Nanobody variants against endoribonuclease L-PSP from Fannyhessea vaginae

The surface this nanobody covers on Fannyhessea vaginae endoribonuclease L-PSP is made of helices and neighbouring loops, where hydrophobic side chains lie among charged and polar ones. Every structure and outcome here is a computed prediction, with no binding experiment behind it.

Target sequence: MKYAISSADVSQSKGFYSQATTAGRLIFISGQTGIYGDEDHAFSYINQHSTYTQVSLSIAEQTENIIAIFMKLLDEVNCTLSDIAQLTIFVTSLDYLPEIDAVLQKYFDIPAPARNVAHVCSLPDNACVEIGCIACR

Starting nanobody sequence: QWQLVESGGGLVQAGGSLRLSCTASGFTEPIDYMGWYRQTAGNEREWVAFISYSGRLQYADSVKGRFTISRDNAKNTVYLQMNSLKPEDTAVYYCAALIISKSGVSWYWGQGTPVTVSS

Computed backbone of the complex, before any changes:
């Protein structure tokens, strides 16, 4: 039996899809970008000495934001990043993969999730990277 | 203005324990995740643990079973109990606060507290 997962604190679906779904032990999270439409207001990097709003996000920053969104959605079903079995990664350049991998290595230990990678012409909101995942509880 | 204030770092022998704390103030929204990163010189910050506002725990594999994160929402304080410390745990430990909303993702960082584990 399939159930939808949603968080009011994550970007709402703009089309015919759920943020995530469950089917038995499997959890499917829709592709996420680290950018919401208005880049000037979507993401901030802030430290104690300054507030920094990124006008243009780096590949690492986009990927970090995707991971944060995964943590939020997985929390709705009592799961963590360690329950992720597979990542699907779309990029607008394959040259981004080393920077994406450097971020993923912060959050995933051995064994790493399985993954698919594809180069695509464009992504929503002019993102450079989009990642979806499958988790297993 | 918001602040994240870490404490509890120091020098300890291998096999010993330390307890870090971080108090958040000046935030106008509930903090979705509080947690800890650590960094050695010349390296990028490494994630250690997060705890959600609802109390859900997540740990890096390198610290599972040895570190315990907890959170007191009334005090806006996160704690990291570090047991069975190894020389490899030597780092500056940074408190992190993460707010996720419809308008975006915001990362807030403390100044760091040094931890040295001697062999």
């Amino acid at each position: 039996m399939k159930y939808a997962i949603s968080s009011a604190d994550v970007s709402q679906s703009k089309g015919f899809y759920s943020q995530a779904t469950t089917a038995g032990r499997l959890i499917f999270i829709s592709g996420q970008t680290g950018i919401y439409g208005d880049e000037d207001h979507a993401f901030s990097y802030i430290n104690q000495h300054s507030t920094y709003t990124q006008v243009s996000l780096s590949i690492a920053e986009q990927t970090e934001n995707i991971i944060a969104i995964f943590m939020k959605l997985l929390d709705e079903v009592n799961c963590t990043l360690s329950d992720i079995a597979q990542l699907t990664i779309f990029v607008t350049s394959l040259d981004y993969l080393p920077e994406i991998d450097a971020v993923l290595q912060k959050y995933f230990d051995i064994p790493a999730p399985a993954r698919n990678v594809a180069h695509v012409c464009s992504l929503p909101d002019n993102a450079c990277v989009e990642i979806g995942c499958i988790a297993c509880r | 203005q918001w602040q994240l204030v870490e404490s509890g770092g120091g020098l300890v022998q291998a096999g010993g324990s330390l307890r870090l704390s971080c108090t958040a103030s000046g935030f106008t929204e509930p903090i979705d995740y509080m947690g800890w990163y650590r960094q050695t010189a010349g390296n990028e910050r490494e994630w250690v643990a997060f705890i959600s506002y609802s109390g859900r725990l997540q740990y890096a594999d390198s610290v599972k079973g040895r570190f315990t994160i907890s959170r007191d929402n009334a005090k806006n304080t996160v704690y990291l109990q570090m047991n069975s410390l190894k020389p490899e745990d030597t780092a500056v430990y940074y408190c992190a606060a993460l707010i996720i909303s419809k308008s975006g993702v915001s990362w807030y960082w403390g100044q760091g507290t040094p931890v040295t584990v001697s062999s």

Residues are numbered sequentially along each chain, without an antibody numbering scheme. Each trial makes one mutation in the current lead, the best design so far, beginning with the starting nanobody.

1. F50A removes a CDR2 ring that rests against target Met71. Is this variant better, worse or tied? It is predicted to be worse, so Phe50 stays. No reliable bound arrangement emerges, and alanine is probably too short to cover the hydrophobic methionine.

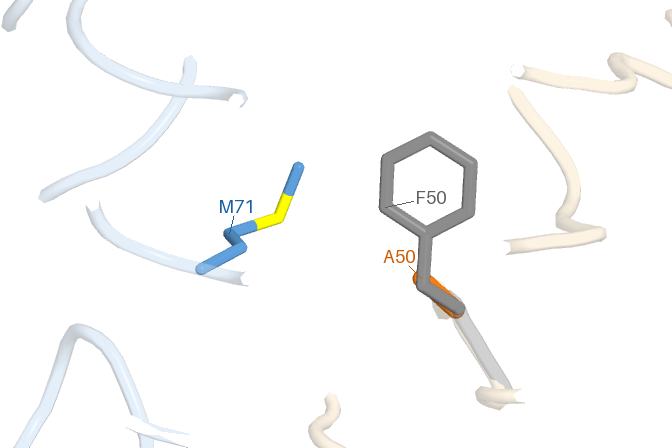
F50A is laid onto the earlier design's pose near target Met71, with the old side chain gray, the new one orange and the target residue blue. These views use one predicted model apiece and draw its polar contacts as dashes; the description keeps to bonds found in a majority of the models.

2. Were the binder to carry K102S, shortening a CDR3 lysine that touches target Ala8, how would it fare? Far better, the prediction says, and this variant becomes the current lead. The binder shifts, and Ser102 forms a backbone-to-backbone hydrogen bond with target Asp9. Binder Val105 gains target Ile69, while binder Trp2 and Tyr108 leave target Ile46. A small side chain may let the two backbones approach.

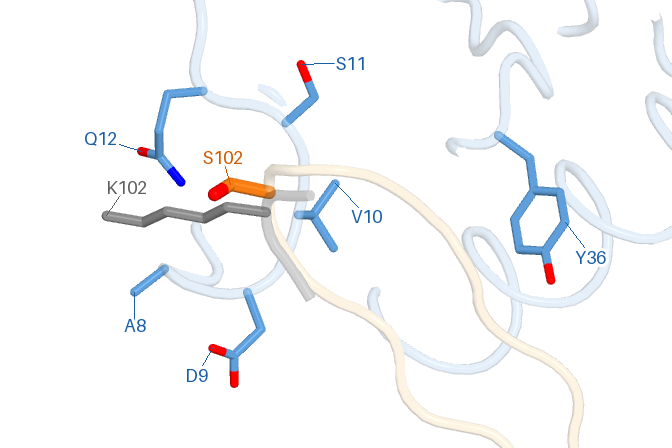
K102S is shown with target Ala8, Asp9, Val10 and Ser11.

3. Does S106V, at a CDR3 serine with no steady target contact, strengthen, weaken or preserve binding? It greatly weakens predicted binding, and the current lead stands. Val106 only grazes target Ala42 and Ser44, and binder Glu44 gains a salt bridge to target Lys106. These contacts do not explain the drop, though a branched side chain may fit the loop poorly.

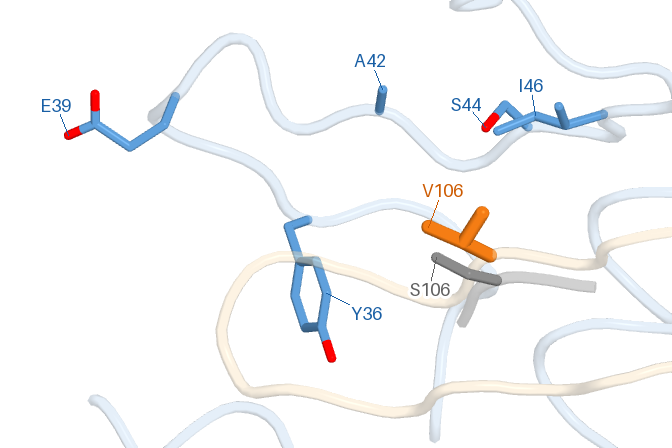
S106V is shown with target Tyr36, Ala42 and Ser44.

4. S106E puts a negative charge at that same unengaged serine. Where does this variant rank? Far below the current lead, as modelled, so Ser106 stays. Glu106 brushes target Phe43 and Ile46, and the binder shifts. Despite some new packing, binder Gln58 loses its hydrogen bond to target Leu81 and binder Val105 leaves target Ala68. Both replacements suggest that the loop's shape depends on a small residue here.

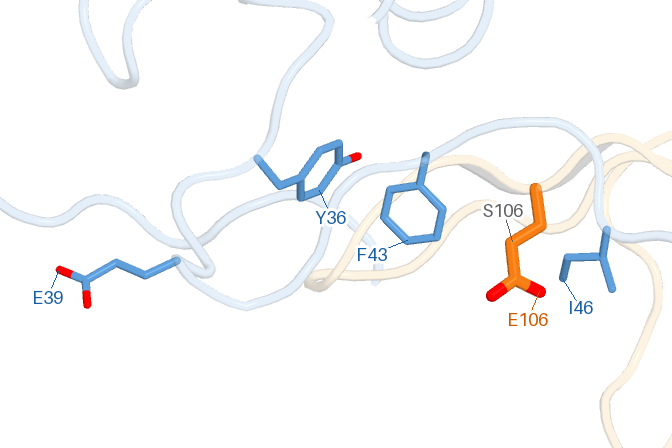
S106E is shown with target Glu39, Phe43 and Ile46.

5. How would the binder fare with Y108L, which replaces a CDR3 tyrosine that has no consistent target contact in the current lead? It is expected to fare far worse, and the mutation is dropped. Leucine finds no steady partner either, yet the binder moves. Direct contacts offer no explanation; perhaps the aromatic ring supports the conformation of CDR3.

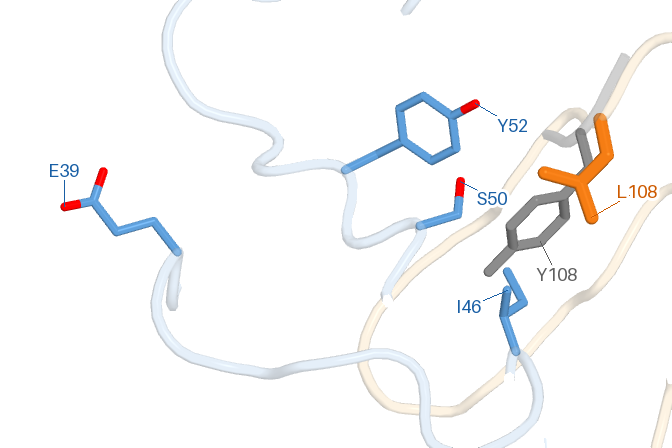
Y108L is shown with target Glu39, Ile46, Ser50 and Tyr52.

6. G104L adds a side chain to a CDR3 glycine that makes no lasting target contact. What happens to binding? It is predicted to weaken, so Gly104 remains. Leu104 lies against target Tyr36 and Gly37. Nearby hydrogen bonds rearrange: binder Ser102 and Ser103 gain bonds to target Ser11, and Ser103 takes over from binder Ser101 at target Asp9. Glycine's backbone freedom may be worth more than the added contacts.

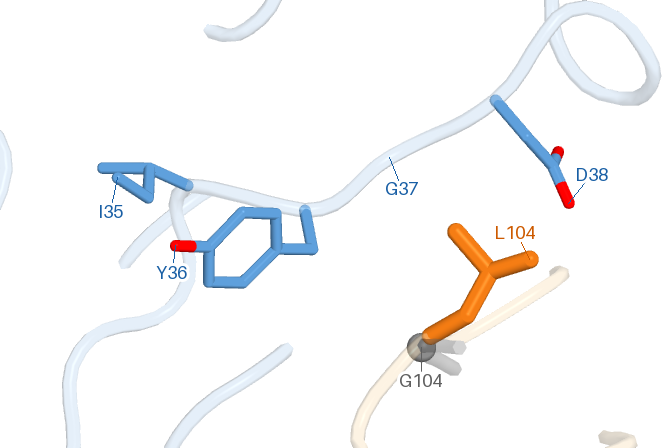
G104L is shown with target Ile35, Tyr36, Gly37 and Asp38.

7. Y33F removes the hydroxyl from a CDR1 tyrosine that touches target Met71 and hydrogen-bonds to its backbone. Better, worse or a tie? Better, by prediction, and Y33F joins K102S in the current lead. Phe33 sits against target Met71 and Lys72, binder Ser52 gains a hydrogen bond to target Asp75, and binder Arg56 reaches target Cys79. Burying a hydroxyl costs it its contact with water, so a plain ring may suit this helix better despite the lost bond.

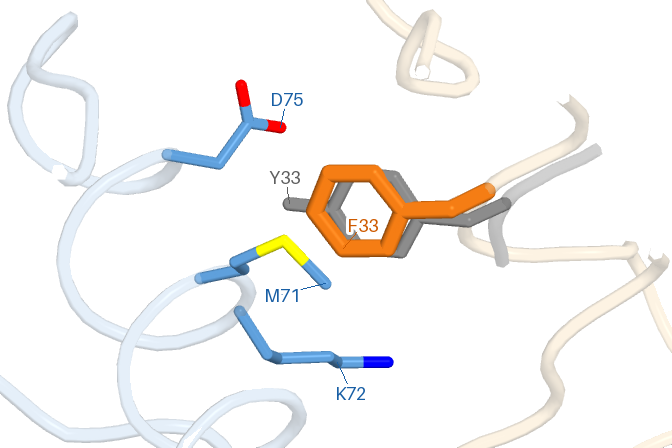
Y33F is shown with target Met71, Lys72 and Asp75.

8. If the binder carried S103G, at a CDR3 serine that only skims target Tyr36 and Gly37, how would it compare? It is predicted to be about level with the current lead, which keeps Ser103. Glycine skims the same residues, while binder Tyr94 gains packing with target Ile46 and binder Trp107 a backbone hydrogen bond to target His41. The serine side chain seems to contribute little.

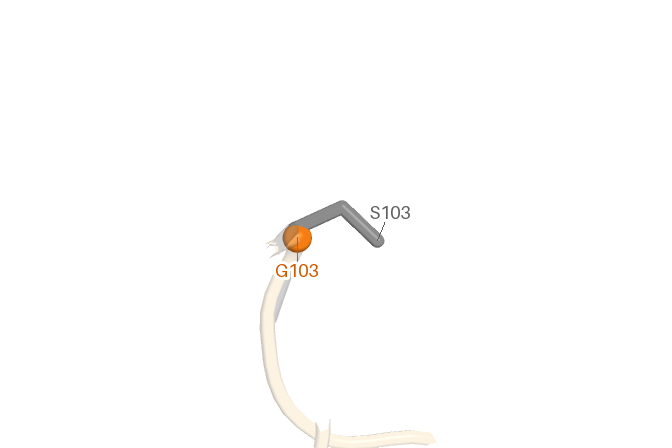
S103G is shown with no target residue near enough to be drawn.

9. W107K replaces a CDR3 tryptophan that contacts target Ala42, Phe43 and Glu64, hydrogen-bonds to target Asn65 and pairs backbones with target His41. Is binding strengthened, weakened or preserved? Weakened, by the computed estimate, so Trp107 stays. Lysine keeps the backbone bond and forms a salt bridge with Glu64, but loses the other contacts. Binder Tyr37 and Trp109 also leave target Phe43, and binder Leu98 leaves target Ala68. A charge pair apparently cannot replace the broad ring.

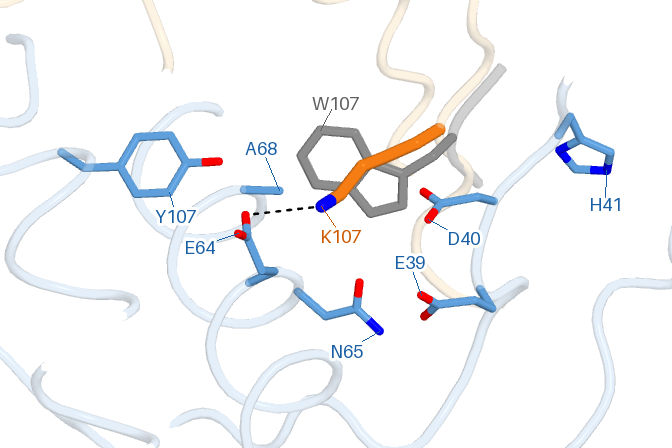
W107K is shown with target His41, Glu64, Asn65 and Ala68.

10. Y108S removes the CDR3 ring that, in the current lead, now leans on target His41. How does the variant rank? It is computed to be far worse and is set aside. Ser108 holds no steady contact, and the binder shifts, gaining contacts with target Lys106 and Leu81. Binder Trp107 loses target His41 and Ala42, and binder Tyr37 loses target Phe43. As with leucine, losing the ring may unsettle CDR3.

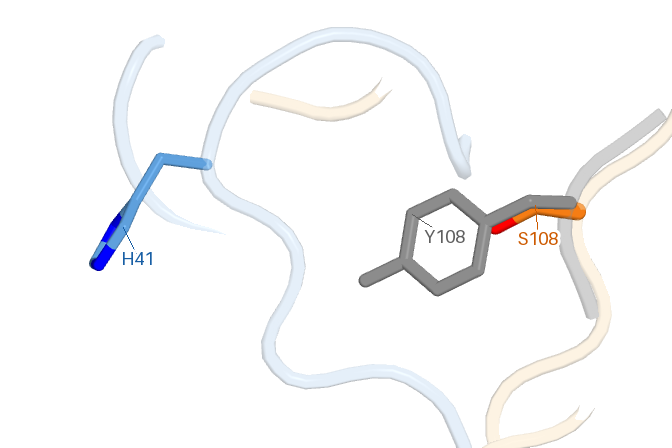
Y108S is shown with target His41.

11. How would G104L fare now that the current lead carries Phe33 and its Gly104 lightly touches target Tyr36 and Gly37? The prediction is again worse, and glycine is kept. Leucine meets target Tyr36 and Asp38, but binder Ser101 once more loses its backbone bond to target Asp9. The repeated loss suggests that leucine distorts this stretch of CDR3.

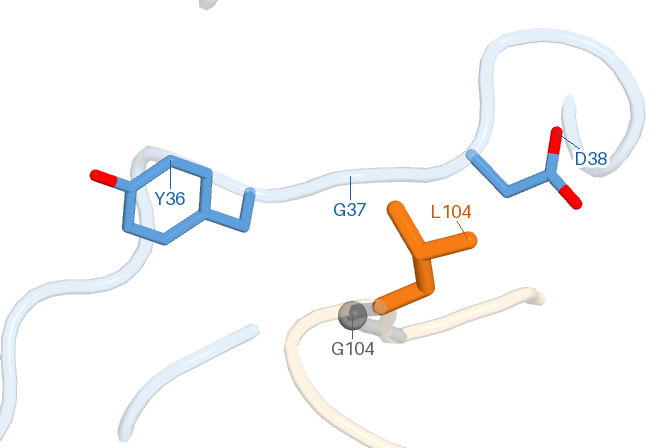
G104L is shown with target Tyr36, Gly37 and Asp38.

12. S102Y places a ring on the CDR3 residue whose backbone pairs with target Asp9. What does that do to binding? Predicted binding weakens sharply, so Ser102 stays. The variant cannot be placed on the target with confidence. Since both lysine and tyrosine rank well below serine, there is probably little room here.

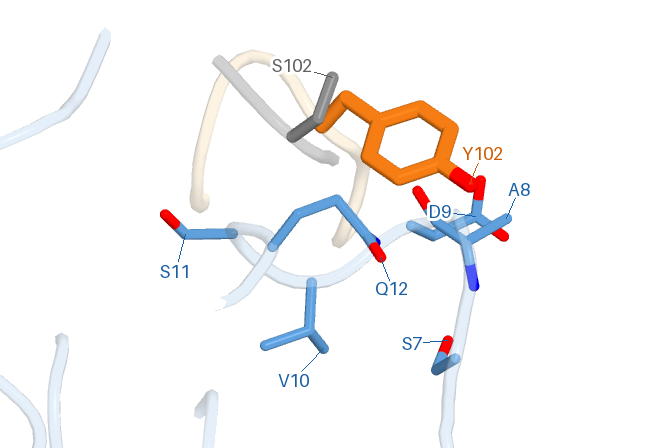
S102Y is laid onto the earlier design's pose near target Ala8, Asp9, Val10 and Ser11.

13. S52K puts a positive charge on the CDR2 residue that hydrogen-bonds to target Asp75. Is the result better, worse or even? Far worse, as predicted by the calculation, and Ser52 is retained. Lys52 forms a salt bridge with Asp75, but binder Ser54 loses its own bond to that aspartate. Binder Arg56 and Gln58 lose contacts with target Cys79 and Leu81, respectively. The long lysine probably crowds a polar network that already fits.

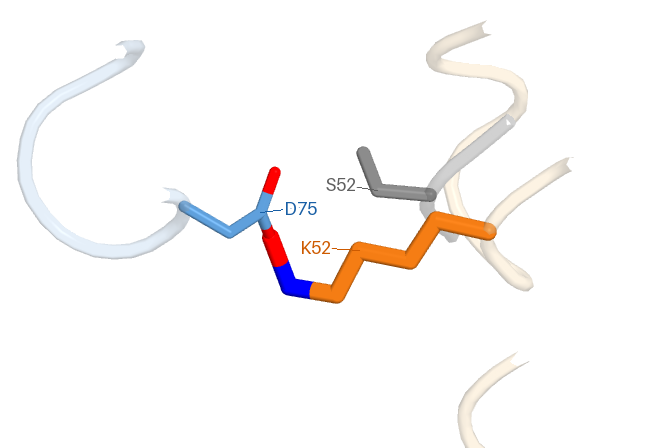
S52K is shown with target Asp75.

14. Were W107L to replace the CDR3 tryptophan that spans target His41, Ala42, Phe43, Glu64 and Asn65, how would the binder do? It is expected to do far worse, leaving the current lead unchanged. There is no dependable complex from which to read contacts. Leucine is hydrophobic, but likely lacks the reach and hydrogen bonding needed to bridge the target's loop and helix.

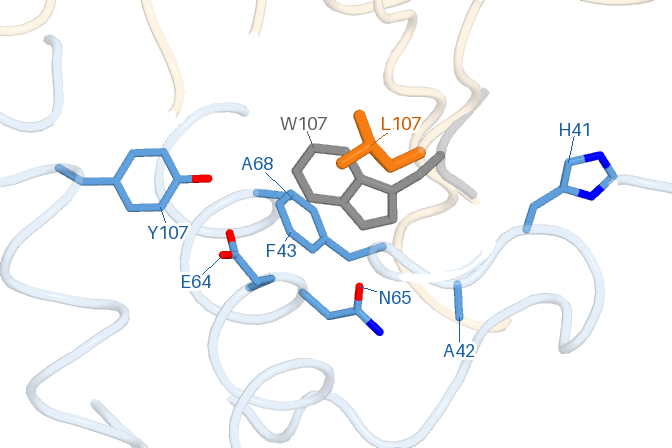
W107L is laid onto the earlier design's pose near target Ala42, Phe43, Glu64 and Asn65.

15. Does Y108F, which takes the hydroxyl off the CDR3 ring resting on target His41, strengthen, weaken or preserve binding? It roughly preserves modelled binding, and the current lead keeps Tyr108. Phenylalanine rests on the same histidine. Set beside leucine and serine, this suggests that the ring matters and the hydroxyl is dispensable.

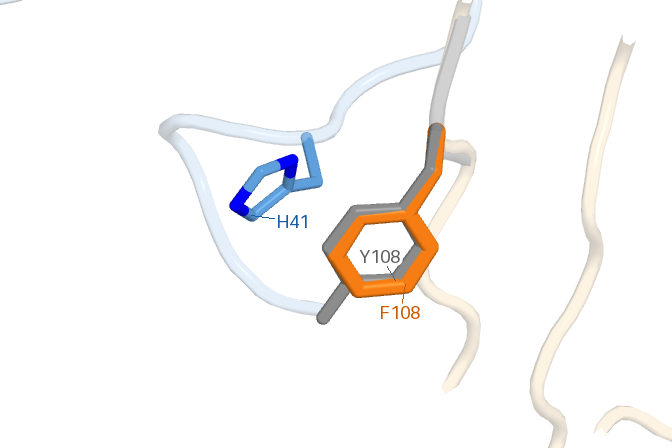
Y108F is shown with target His41.

16. V105Q changes a CDR3 valine that nestles against target Asn65, Ala68 and Ile69 and pairs backbones with target Tyr36. Where does this variant stand? Far behind the current lead in the prediction, so Val105 remains. No convincing binding position is found. A longer, polar side chain is probably ill suited to this compact, largely hydrophobic patch.

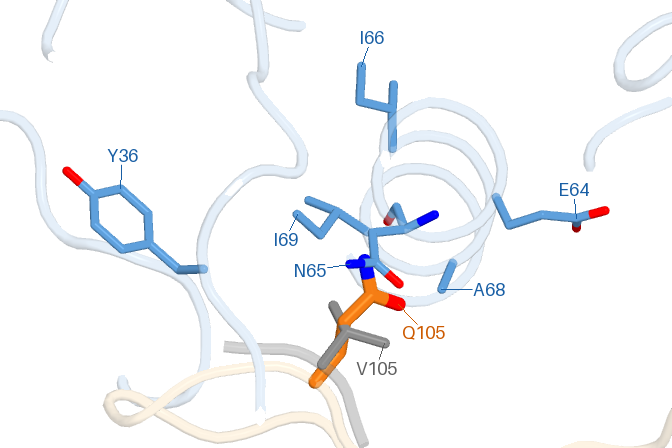
V105Q is laid onto the earlier design's pose near target Tyr36, Asn65, Ala68 and Ile69.

17. How would the binder fare with W107M, a flexible chain replacing the CDR3 ring that touches target Ala42, Phe43, Glu64 and Asn65? It is predicted to fare far worse, and tryptophan stays. The variant's placement is uncertain. All three replacements point to a need for tryptophan's broad ring, with lysine perhaps losing less because its salt bridge partly compensates.

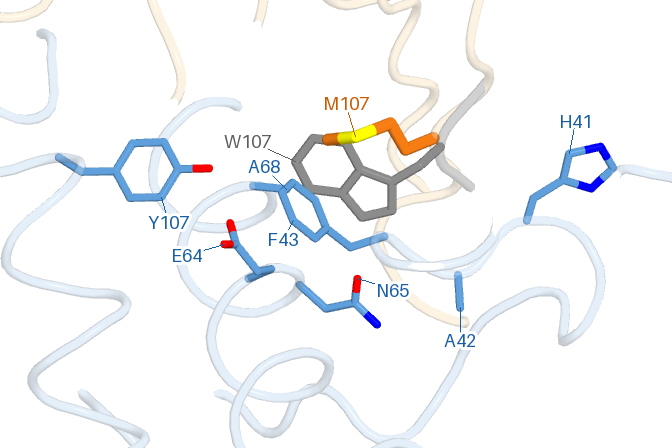
W107M is laid onto the earlier design's pose near target Ala42, Phe43, Glu64 and Asn65.

18. S101T adds a methyl group to a CDR3 serine whose backbone bonds to that of target Asp9. How does binding respond? It is computed to stay about the same, so Ser101 is kept. Threonine makes the same bond, and the swap is probably tolerated because this contact runs through the main chain.

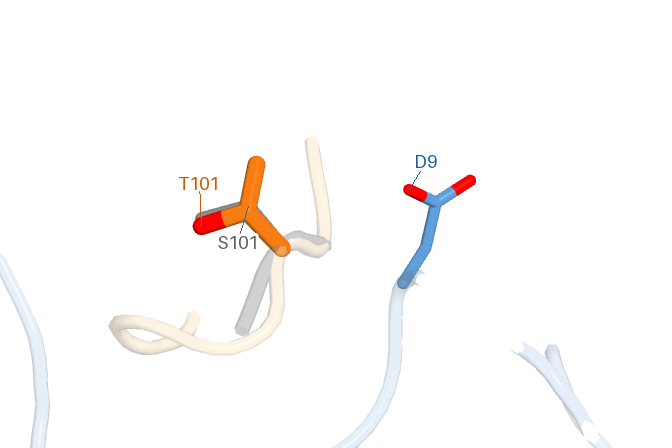
S101T is shown with target Asp9.

The best design overall carries K102S and Y33F. It is predicted to bind far better than the starting nanobody, with moderate confidence in its modelled interface.

Final nanobody sequence: QWQLVESGGGLVQAGGSLRLSCTASGFTEPIDFMGWYRQTAGNEREWVAFISYSGRLQYADSVKGRFTISRDNAKNTVYLQMNSLKPEDTAVYYCAALIISSSGVSWYWGQGTPVTVSS

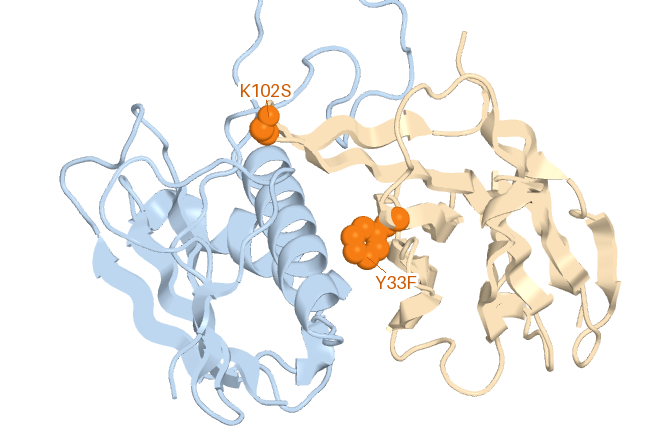
The whole final complex is shown with the target pale blue, the binder pale orange and the side chains changed by Y33F and K102S as orange spheres.

What does this target want from a binder? Along its main helix, the predictions favor hydrophobic packing: binder Phe33 and Phe50 over target Met71, and a compact binder Val105 against target Ala68 and Ile69. They favor tryptophan at binder position 107, bridging target Glu64 and Asn65 to the loop around target Phe43, and an aromatic ring at 108 against target His41. Target Asp75 is met by binder Ser52, Ser54 and Arg56, and target Lys72 by binder Asp32, though of these only Ser52 is tested.

In CDR3, the predictions also favor small residues: serine or threonine at 101 and serine at 102, where the backbone pairs with target Asp9, serine or glycine at 103, glycine at 104 and serine at 106. They disfavor added bulk at binder positions 102, 104 and 106, a long polar side chain at 105, and loss of the rings at 50, 107 and 108. They also weigh against lysine at 52 or 107, where a new salt bridge comes at the cost of the surrounding contacts.